# Mutational analysis of a minibinder against a DUF7344 domain-containing protein from Halobacteriales

The target was a DUF7344 domain-containing protein from Halobacteriales.

Target sequence: MLDTDAVFDVLAVRRRRYVLYALLEADGGLALADLAGLIAAAEASRPITAVAGACRRVAADLARTHLPALDREGLVEYDREREHASLADGHDRATSYLELASRYERPPTAATQGDTEPGR

Starting binder sequence: MTPEEIAERVAKKTDGDKEKFKELFEEELKKAGYSPEITDNDIITALMYVIAKENGILPPSSSFLRKLKRLLA

In silico complex, binder last:
Amino acid sequence: MLDTDAVFDVLAVRRRRYVLYALLEADGGLALADLAGLIAAAEASRPITAVAGACRRVAADLARTHLPALDREGLVEYDREREHASLADGHDRATSYLELASRYERPPTAATQGDTEPGR
Amino acid sequence: MTPEEIAERVAKKTDGDKEKFKELFEEELKKAGYSPEITDNDIITALMYVIAKENGILPPSSSFLRKLKRLLA
Repeated sequence: MLDTDAVFDVLAVRRRRYVLYALLEADGGLALADLAGLIAAAEASRPITAVAGACRRVAADLARTHLPALDREGLVEYDREREHASLADGHDRATSYLELASRYERPPTAATQGDTEPGR
Repeated sequence: MTPEEIAERVAKKTDGDKEKFKELFEEELKKAGYSPEITDNDIITALMYVIAKENGILPPSSSFLRKLKRLLA
């Protein structure tokens, strides 16, 4: 557990905030590919179907850098073998910062992209 | 005036408006002799910090404002 300034430092990265926004709307977490799609769409301000190439790049970046950093700080639980991310018990330390930042950016909207298809 | 003091003052003057904050913050930093190559993420992060501090959400010390001072020096 790092000191209290570590949470702010981790959240000073847009993609990390976007991960948390998406997970806060998802009950039970998201597969890496779905999370990447939501983030790619939000960054482009386009439908998820229009950003397929960006999704792969975002997924790689999340898996290599951002999900491990969020996991280390106790904000996210990242299962590398299952490629699945969910909120960790400590995520409420981030909530106030996310509320403030969300006023100035367009958080991912999960409603139409929150796929319920089994088999993935 | 320090970059912290500039950010706090500009945030009050611009009443939380991001676009006005960005324009005035860059302008005031330039007047104070800094090189304001500030990204959109840096603007959001500065607003997040200043507003949270004003509302008593953050502890007094934050490494972001130390980073900002370093980048703007």

All structures and binding outcomes described here are predictions from modelled target–binder complexes, not measurements.

## Trial 1: Ile44His

The binder mutation Ile44His was predicted to impair binding severely relative to the starting design, which served as the reference. Ile44, in helix 3, had packed against target Ala101 and Tyr104, whereas the variant could not be placed reliably on the target. A polar imidazole ring probably suited this site less well than an aliphatic side chain. The mutation was dropped.

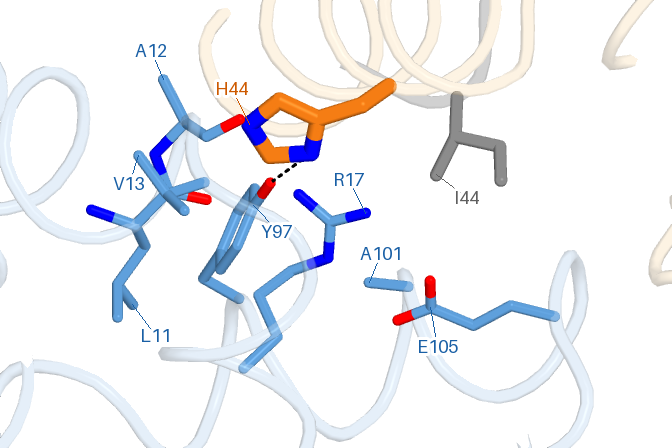
Ile44His near target Ala12, Arg17, Ala101 and Glu105, with the old side chain in gray, the new one in orange and target residues in blue. Each close-up shows one of several predicted models, with close polar atoms joined by dashes; the discussion ignores those that don't recur across predictions.

## Trial 2: Gly16Tyr/Lys18Phe/Thr45Phe/Tyr49Trp

With Gly16Tyr/Lys18Phe/Thr45Phe/Tyr49Trp, the modelled interface deteriorated. In helix 3, Phe45 still packed on target Phe8 and Ala12, and Trp49 on Phe8, while loop residue Tyr16 kept the backbone hydrogen bond to target Tyr104. Phe18, in helix 2, touched Tyr104 but lacked the lysine's hydrogen bond to its backbone, and binder Asp40 lost its salt bridge with target Arg14. These polar losses may have outweighed removing the like-charge pairing of Lys18 with Arg14. The reference was unchanged.

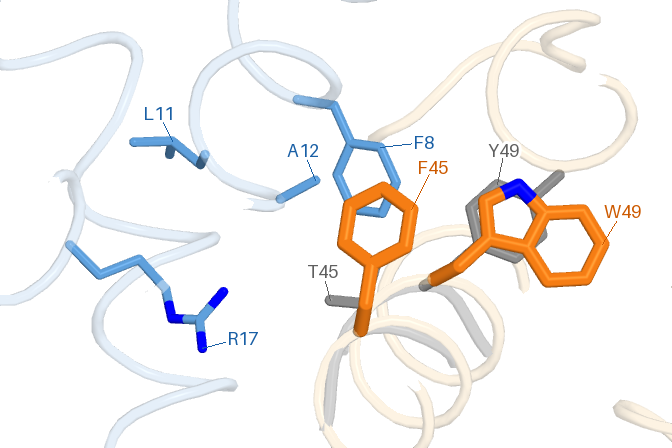
Thr45Phe and Tyr49Trp with target Phe8, Leu11, Ala12 and Arg17.

## Trial 3: Lys18Trp/Asn41Gln/Ala52Leu/Pro59His

Lys18Trp/Asn41Gln/Ala52Leu/Pro59His made the binder far less likely to bind, by the model, and was discarded. In the reference, Asn41 of helix 3 hydrogen-bonded to target Arg17 and the backbone of Ala12, a geometry that the longer glutamine might not reproduce. Lys18 had engaged target Tyr104, Pro59 had rested on Thr4, and Ala52 had only grazed Leu100. No dependable complex emerged to show which change mattered.

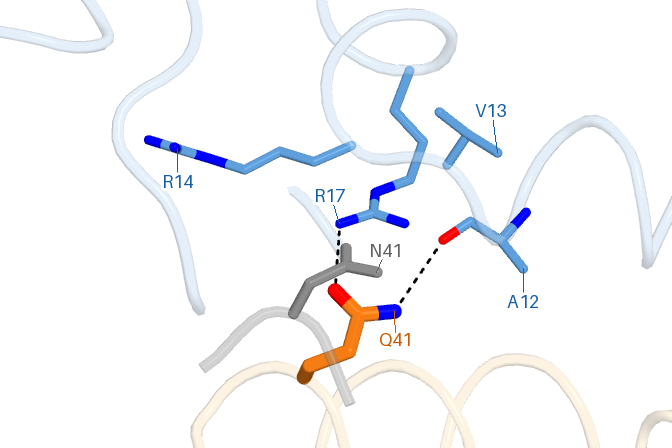
Asn41Gln beside target Ala12, Val13, Arg14 and Arg17.

## Trial 4: Ile44Ala/Leu47Glu/Leu58Gln/Pro59Ser

A large loss of binding was predicted for Ile44Ala/Leu47Glu/Leu58Gln/Pro59Ser. Ile44 and Leu47 had covered target Tyr104 from helix 3, while loop residue Leu58 lay against target Phe8 and Tyr97, and Pro59 against Thr4. The variant's position was uncertain, plausibly because so much nonpolar surface had been removed at once. None of the mutations was kept.

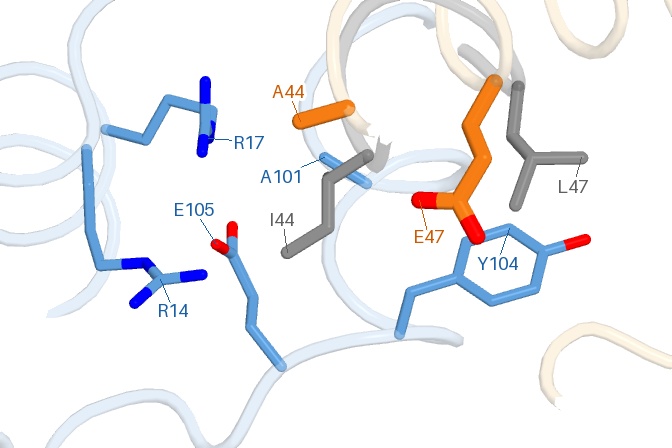
Ile44Ala and Leu47Glu, overlaid on the reference pose, with target Arg14, Arg17, Ala101, Tyr104 and Glu105.

## Trial 5: Leu47Tyr/Ile51Leu/Phe64Val/Lys67Arg

The modelled interface deteriorated sharply with Leu47Tyr/Ile51Leu/Phe64Val/Lys67Arg, so the reference stood. Leu47 and Ile51 had packed on target Tyr104, with Ile51 also reaching Leu100. In helix 4, Phe64 had contacted target Phe8, and Lys67 had just brushed Asp9. Crowding by Tyr47 or lost aromatic packing at Val64 could have contributed, but the model offered no reliable arrangement to distinguish them.

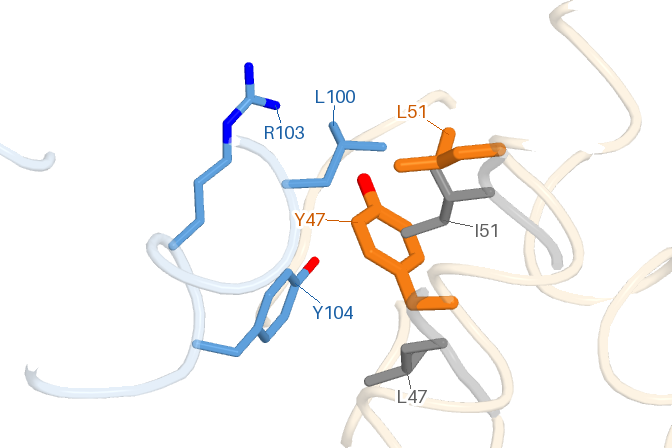
Ile51Leu and Leu47Tyr with target Leu100, Arg103 and Tyr104.

## Trial 6: Ala52Val/Pro59Glu/Ser63Glu/Phe64Met

Ala52Val/Pro59Glu/Ser63Glu/Phe64Met was predicted to impair binding greatly and was not carried forward. Ser63, in helix 4, had hydrogen-bonded to target Asp9, and Pro59 had packed on Thr4, next to Asp5. Glutamates at these positions may have been repelled by that acidic stretch. The variant also enlarged Ala52 near target Leu100 and removed the ring facing Phe8, and its docking remained unresolved.

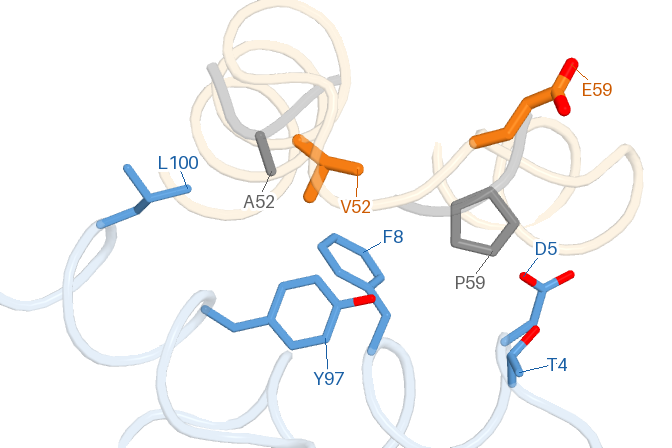
Ala52Val and Pro59Glu, overlaid on the reference pose, with target Thr4, Asp5, Phe8, Tyr97 and Leu100.

## Trial 7: Asp40Glu/Ala52Ile/Leu58Val/Phe64Leu

By the model, Asp40Glu/Ala52Ile/Leu58Val/Phe64Leu was much less likely to bind. The mutations lengthened the helix 3 partner of target Arg14, added bulk near Leu100, and shrank the side chains at 58 and 64 that had packed on Phe8. Each kept its charge or nonpolar character, yet no credible complex was obtained, suggesting that shape also mattered. The set was dropped.

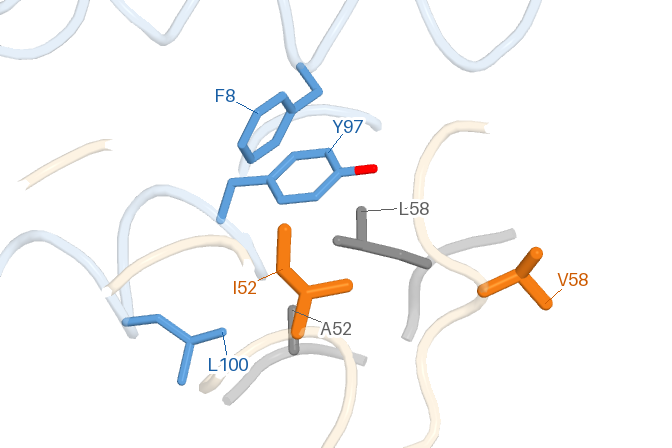
Leu58Val and Ala52Ile, overlaid on the reference pose, with target Phe8, Tyr97 and Leu100.

## Trial 8: Lys18Arg/Asp40Glu/Leu47Tyr/Leu58Ile

For Lys18Arg/Asp40Glu/Leu47Tyr/Leu58Ile, the prediction was a steep decline in binding, and the reference was retained. Arg18 preserved the positive charge near target Arg14, while Glu40 lengthened that arginine's salt-bridge partner. Tyr47 added bulk beside target Tyr104, and Ile58 moved the branch point of a side chain facing Phe8 and Tyr97. Without a trustworthy pose, the cause could not be assigned.

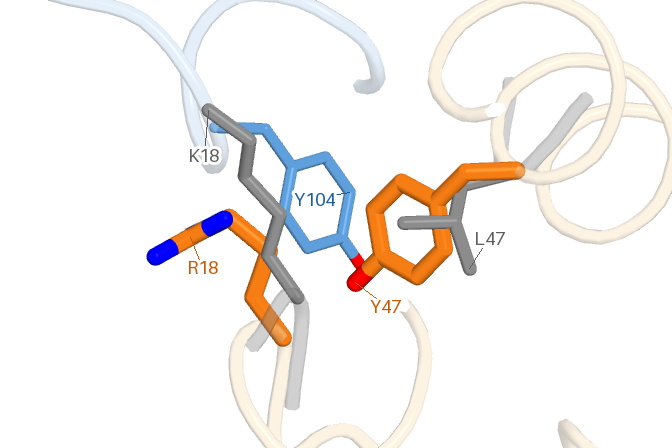
Lys18Arg and Leu47Tyr, overlaid on the reference pose, with target Tyr104.

## Trial 9: Asn41Gln/Ile51Trp/Ala52Ile/Ile57Asn

Asn41Gln/Ile51Trp/Ala52Ile/Ile57Asn caused the modelled interface to deteriorate markedly and was set aside. It extended the side chain bonded to target Ala12 and Arg17, enlarged both residues near Leu100, and made loop residue 57, which had packed on target Ser96, polar. The binder found no well-defined position. Gln41 and a larger residue 52 were shared with trial 3, although neither was tested alone.

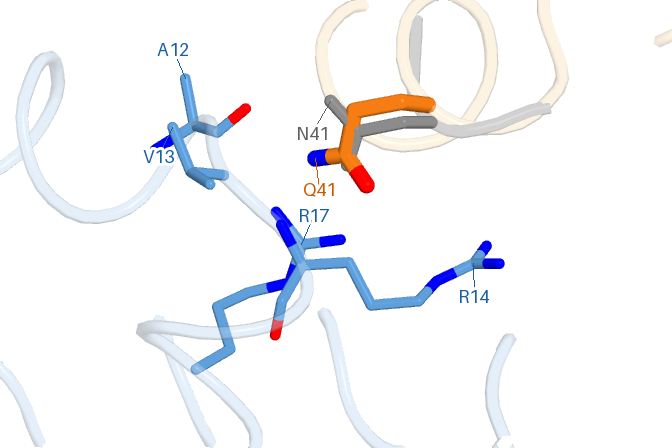
Asn41Gln, overlaid on the reference pose, with target Ala12, Val13, Arg14 and Arg17.

## Trial 10: Asn41Asp

Asn41Asp was predicted to impair binding severely and was not kept. Aspartate could in principle pair with target Arg17, but it cannot donate a hydrogen bond to a backbone carbonyl, as Asn41 presumably did at target Ala12. That loss may have been costly in this background, although the complex was too uncertain to confirm it.

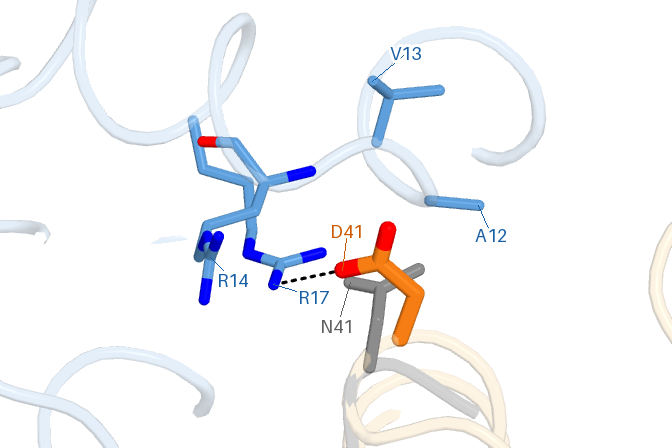
Asn41Asp with target Ala12, Val13, Arg14 and Arg17.

## Trial 11: Ile51Trp

Ile51Trp left predicted binding essentially unchanged. The indole kept the contact with target Leu100 and reached Ser96 and Tyr97, but gave up Tyr104. Binder Met48 gained packing on target Leu11 and Leu100, while Leu58 lost Phe8. Position 51 thus accepted a large ring, apparently trading contacts without net benefit, and the reference kept its isoleucine.

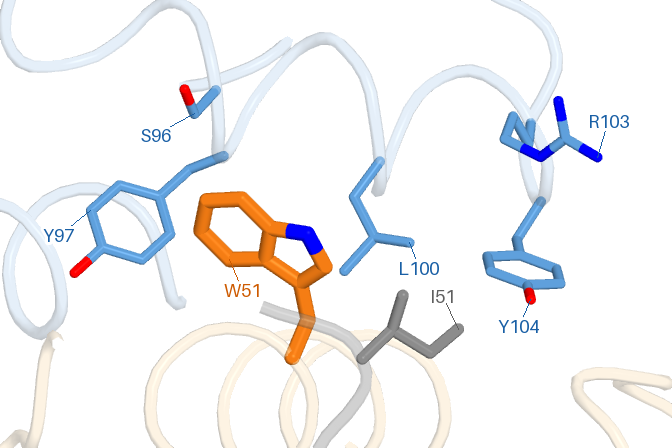
Ile51Trp with target Ser96, Tyr97, Leu100, Arg103 and Tyr104.

## Trial 12: Ile51Glu

With Ile51Glu, the modelled interface improved. Glutamate preserved the packing on target Leu100 and Tyr104, and added a salt bridge with Arg103 and a hydrogen bond to Tyr104. Its methylene groups could evidently serve the nonpolar role while the carboxylate reached polar partners, which probably outweighed the loss of binder Gly16's backbone hydrogen bond to Tyr104. This variant became the reference.

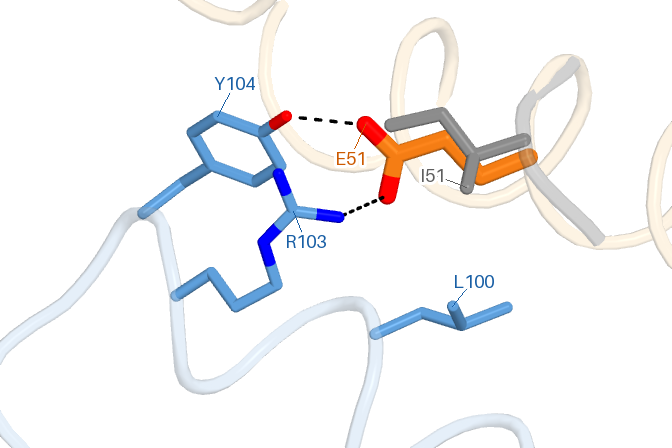
Ile51Glu with target Leu100, Arg103 and Tyr104.

## Trial 13: Ile44Met/Met48Ile/Phe64Tyr/Lys67Asn

Ile44Met/Met48Ile/Phe64Tyr/Lys67Asn was less likely to bind than the new reference, by the model. Met44 additionally reached target Arg17, Ile48 added Ala101 to its packing on Phe8 and Tyr97, and Tyr64 hydrogen-bonded to Asp9. However, Asn67 made no lasting contact, binder Asn41 lost its hydrogen bond to Arg17, and binder Tyr49 and Leu58 came away from Phe8. The gains apparently did not compensate, and the mutations were dropped.

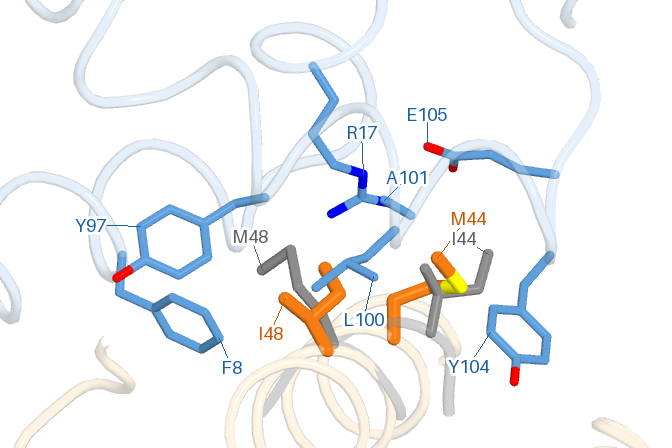
Met48Ile and Ile44Met with target Phe8, Arg17, Tyr97, Ala101 and Tyr104.

## Trial 14: Lys18Phe/Leu47Phe/Glu51Ser/Phe64Lys

Lys18Phe/Leu47Phe/Glu51Ser/Phe64Lys was predicted to impair binding substantially. Both new phenylalanines packed on target Tyr104, but Phe18 could not hydrogen-bond to its backbone. Ser51 touched only target Leu100, forfeiting the links to Arg103 and Tyr104, and Lys64 abandoned Phe8. Binder Asp40 and Ser63 also lost their bonds to target Arg14 and Asp9, respectively. These widespread losses probably explained the decline, and the reference stayed.

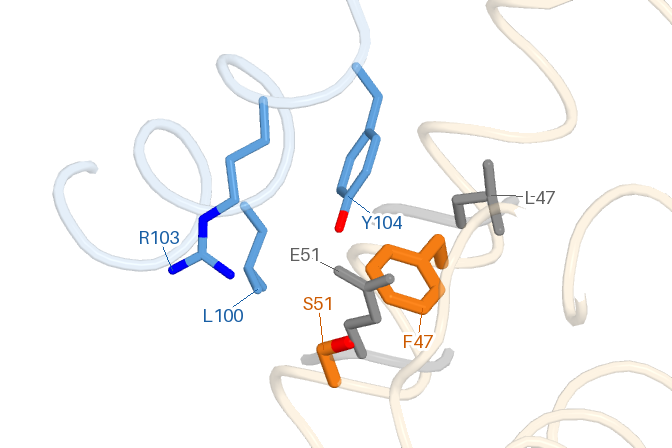
Glu51Ser and Leu47Phe with target Leu100, Arg103 and Tyr104.

## Trial 15: Asn41Asp

When Asn41Asp was introduced alongside Glu51, the modelled interface deteriorated. Asp41 formed a salt bridge with target Arg17, packed on Arg14 and kept a hydrogen bond to the Arg14 backbone, but lost the one to the Ala12 backbone. Consistent with trial 10, the added charge alone seemed not to repay the loss of the amide donor. The reference kept Asn41.

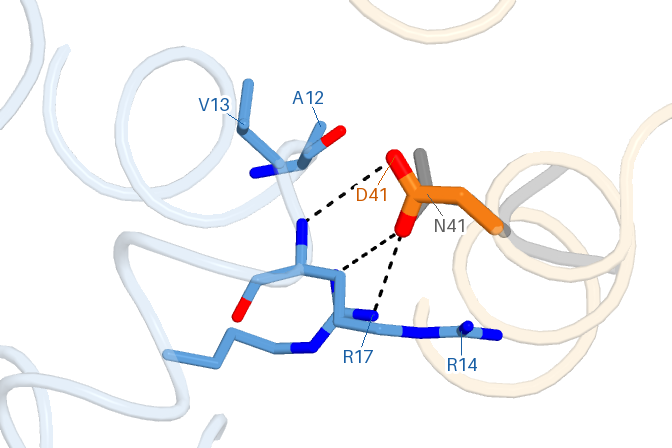
Asn41Asp among target Ala12, Val13, Arg14 and Arg17.

## Trial 16: Thr39Ser

Thr39Ser made no appreciable difference to predicted binding. Neither side chain at this loop position, just before helix 3, contacted the target consistently, so removing a methyl group presumably cost little. The mutation was not adopted.

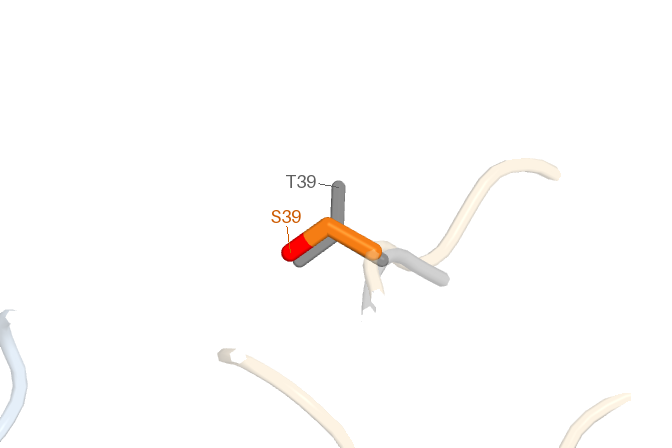
Thr39Ser, with no target residue close enough to be drawn.

## Trial 17: Asn41Phe

Asn41Phe made binding far less likely in the model and was discarded. A phenyl ring could reproduce none of the asparagine's hydrogen bonds to target Arg17 or the backbone of Ala12 and Arg14. The variant had no convincing pose, suggesting that this site favored a small polar side chain.

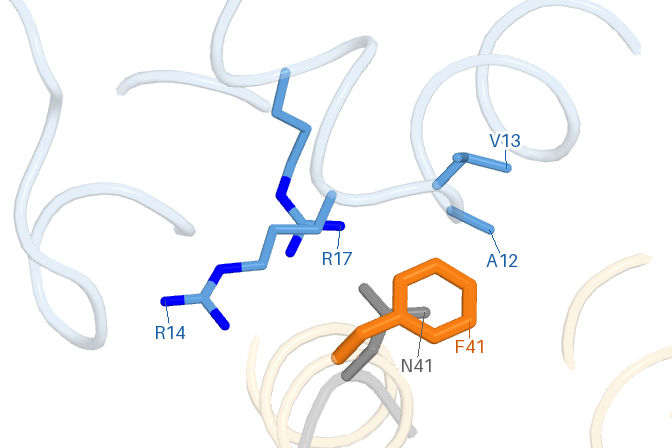
Asn41Phe with target Ala12, Val13, Arg14 and Arg17.

## Trial 18: Asn41Asp/Asp42Gly/Leu58Pro/Pro59Thr

Asn41Asp/Asp42Gly/Leu58Pro/Pro59Thr was predicted to improve binding greatly and became the reference. Asp41 again paired with target Arg17 and bonded to the Arg14 backbone, now packing along Ala12, Val13 and Arg14. Gly42, like Asp42, made no persistent contact. In the loop, Pro58 exchanged the leucine's packing on target Asp5, Phe8 and Tyr97 for a backbone hydrogen bond to Tyr97, while residue 59 still only skimmed Thr4.

Binder Pro60 gained packing on target Thr4 and Asp5, and Ile44 on Arg17. Binder Thr45 and Tyr49 lost target Phe8, and Ser63 lost Asp9. Because Asn41Asp alone had twice been unfavorable, the gain evidently depended on its companions. Removing the neighboring charge at 42 or reshaping the loop may have helped, but neither was isolated.

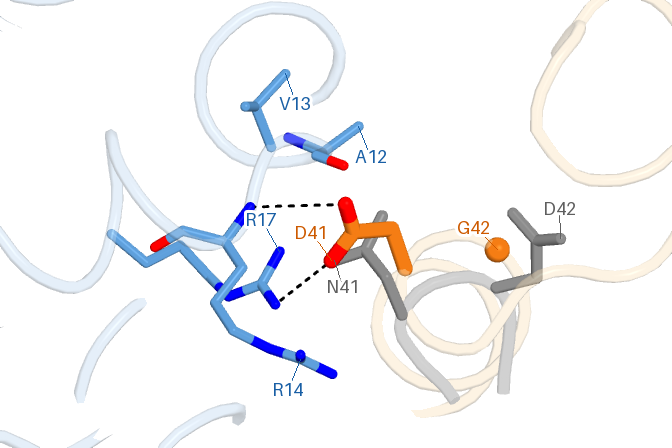
Asn41Asp and Asp42Gly with target Ala12, Val13, Arg14 and Arg17.

## Trial 19: Asp41Gly/Ile44Ala/Leu47Arg/Glu51Ala

The modelled interface deteriorated drastically with Asp41Gly/Ile44Ala/Leu47Arg/Glu51Ala. These helix 3 mutations removed the carboxylates paired with target Arg17 and Arg103, truncated the side chain packed on Arg17, Ala101 and Glu105, and placed a positive charge beside Tyr104. Their combined effect probably explained why no reliable complex was found. The reference was retained.

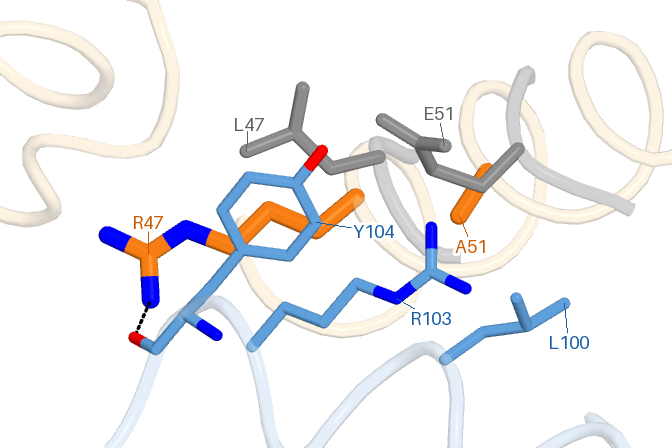
Glu51Ala and Leu47Arg with target Leu100, Arg103 and Tyr104.

## Final design and the target's preferences

The best design came from trial 18 and carried Asn41Asp/Asp42Gly/Ile51Glu/Leu58Pro/Pro59Thr. It had a confidently modelled interface and was predicted to bind far better than the starting design.

Final binder sequence: MTPEEIAERVAKKTDGDKEKFKELFEEELKKAGYSPEITDDGIITALMYVEAKENGIPTPSSSFLRKLKRLLA

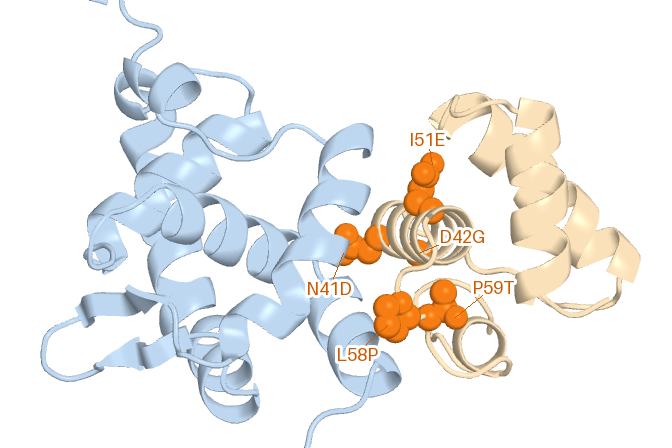
The final complex, with the target in pale blue, the binder in pale orange and side chains that differ from the start as orange spheres.

The predictions favored a binder that laid helix 3 across the target's nonpolar surface and met the bordering arginines with acidic side chains. Binder Ile44 packed on target Ala101, Leu47 on Tyr104, and Met48 on Phe8 and Tyr97. Glutamate at 51 gave the only improvement traceable to a single mutation, combining packing with a salt bridge to target Arg103. Binder Asp40 paired with target Arg14. Position 41, facing Arg17, favored a short polar residue: asparagine, or aspartate when accompanied by the changes at 42, 58 and 59.

Outside helix 3, binder Lys18 bonded to the backbone of target Tyr104, Pro58 to Tyr97, and Ser61 to Asp5, while Pro60 and Phe64 covered Phe8. Every variant that replaced Leu47 or Phe64 fared worse in the model, though always with other mutations present.

The predictions argued against histidine at 44, phenylalanine at 41, and Asp41 on its own. With less certainty, they also disfavored stripping nonpolar side chains from the central contacts, placing acidic residues near target Asp5 and Asp9, and exchanging polar contacts for aromatic bulk.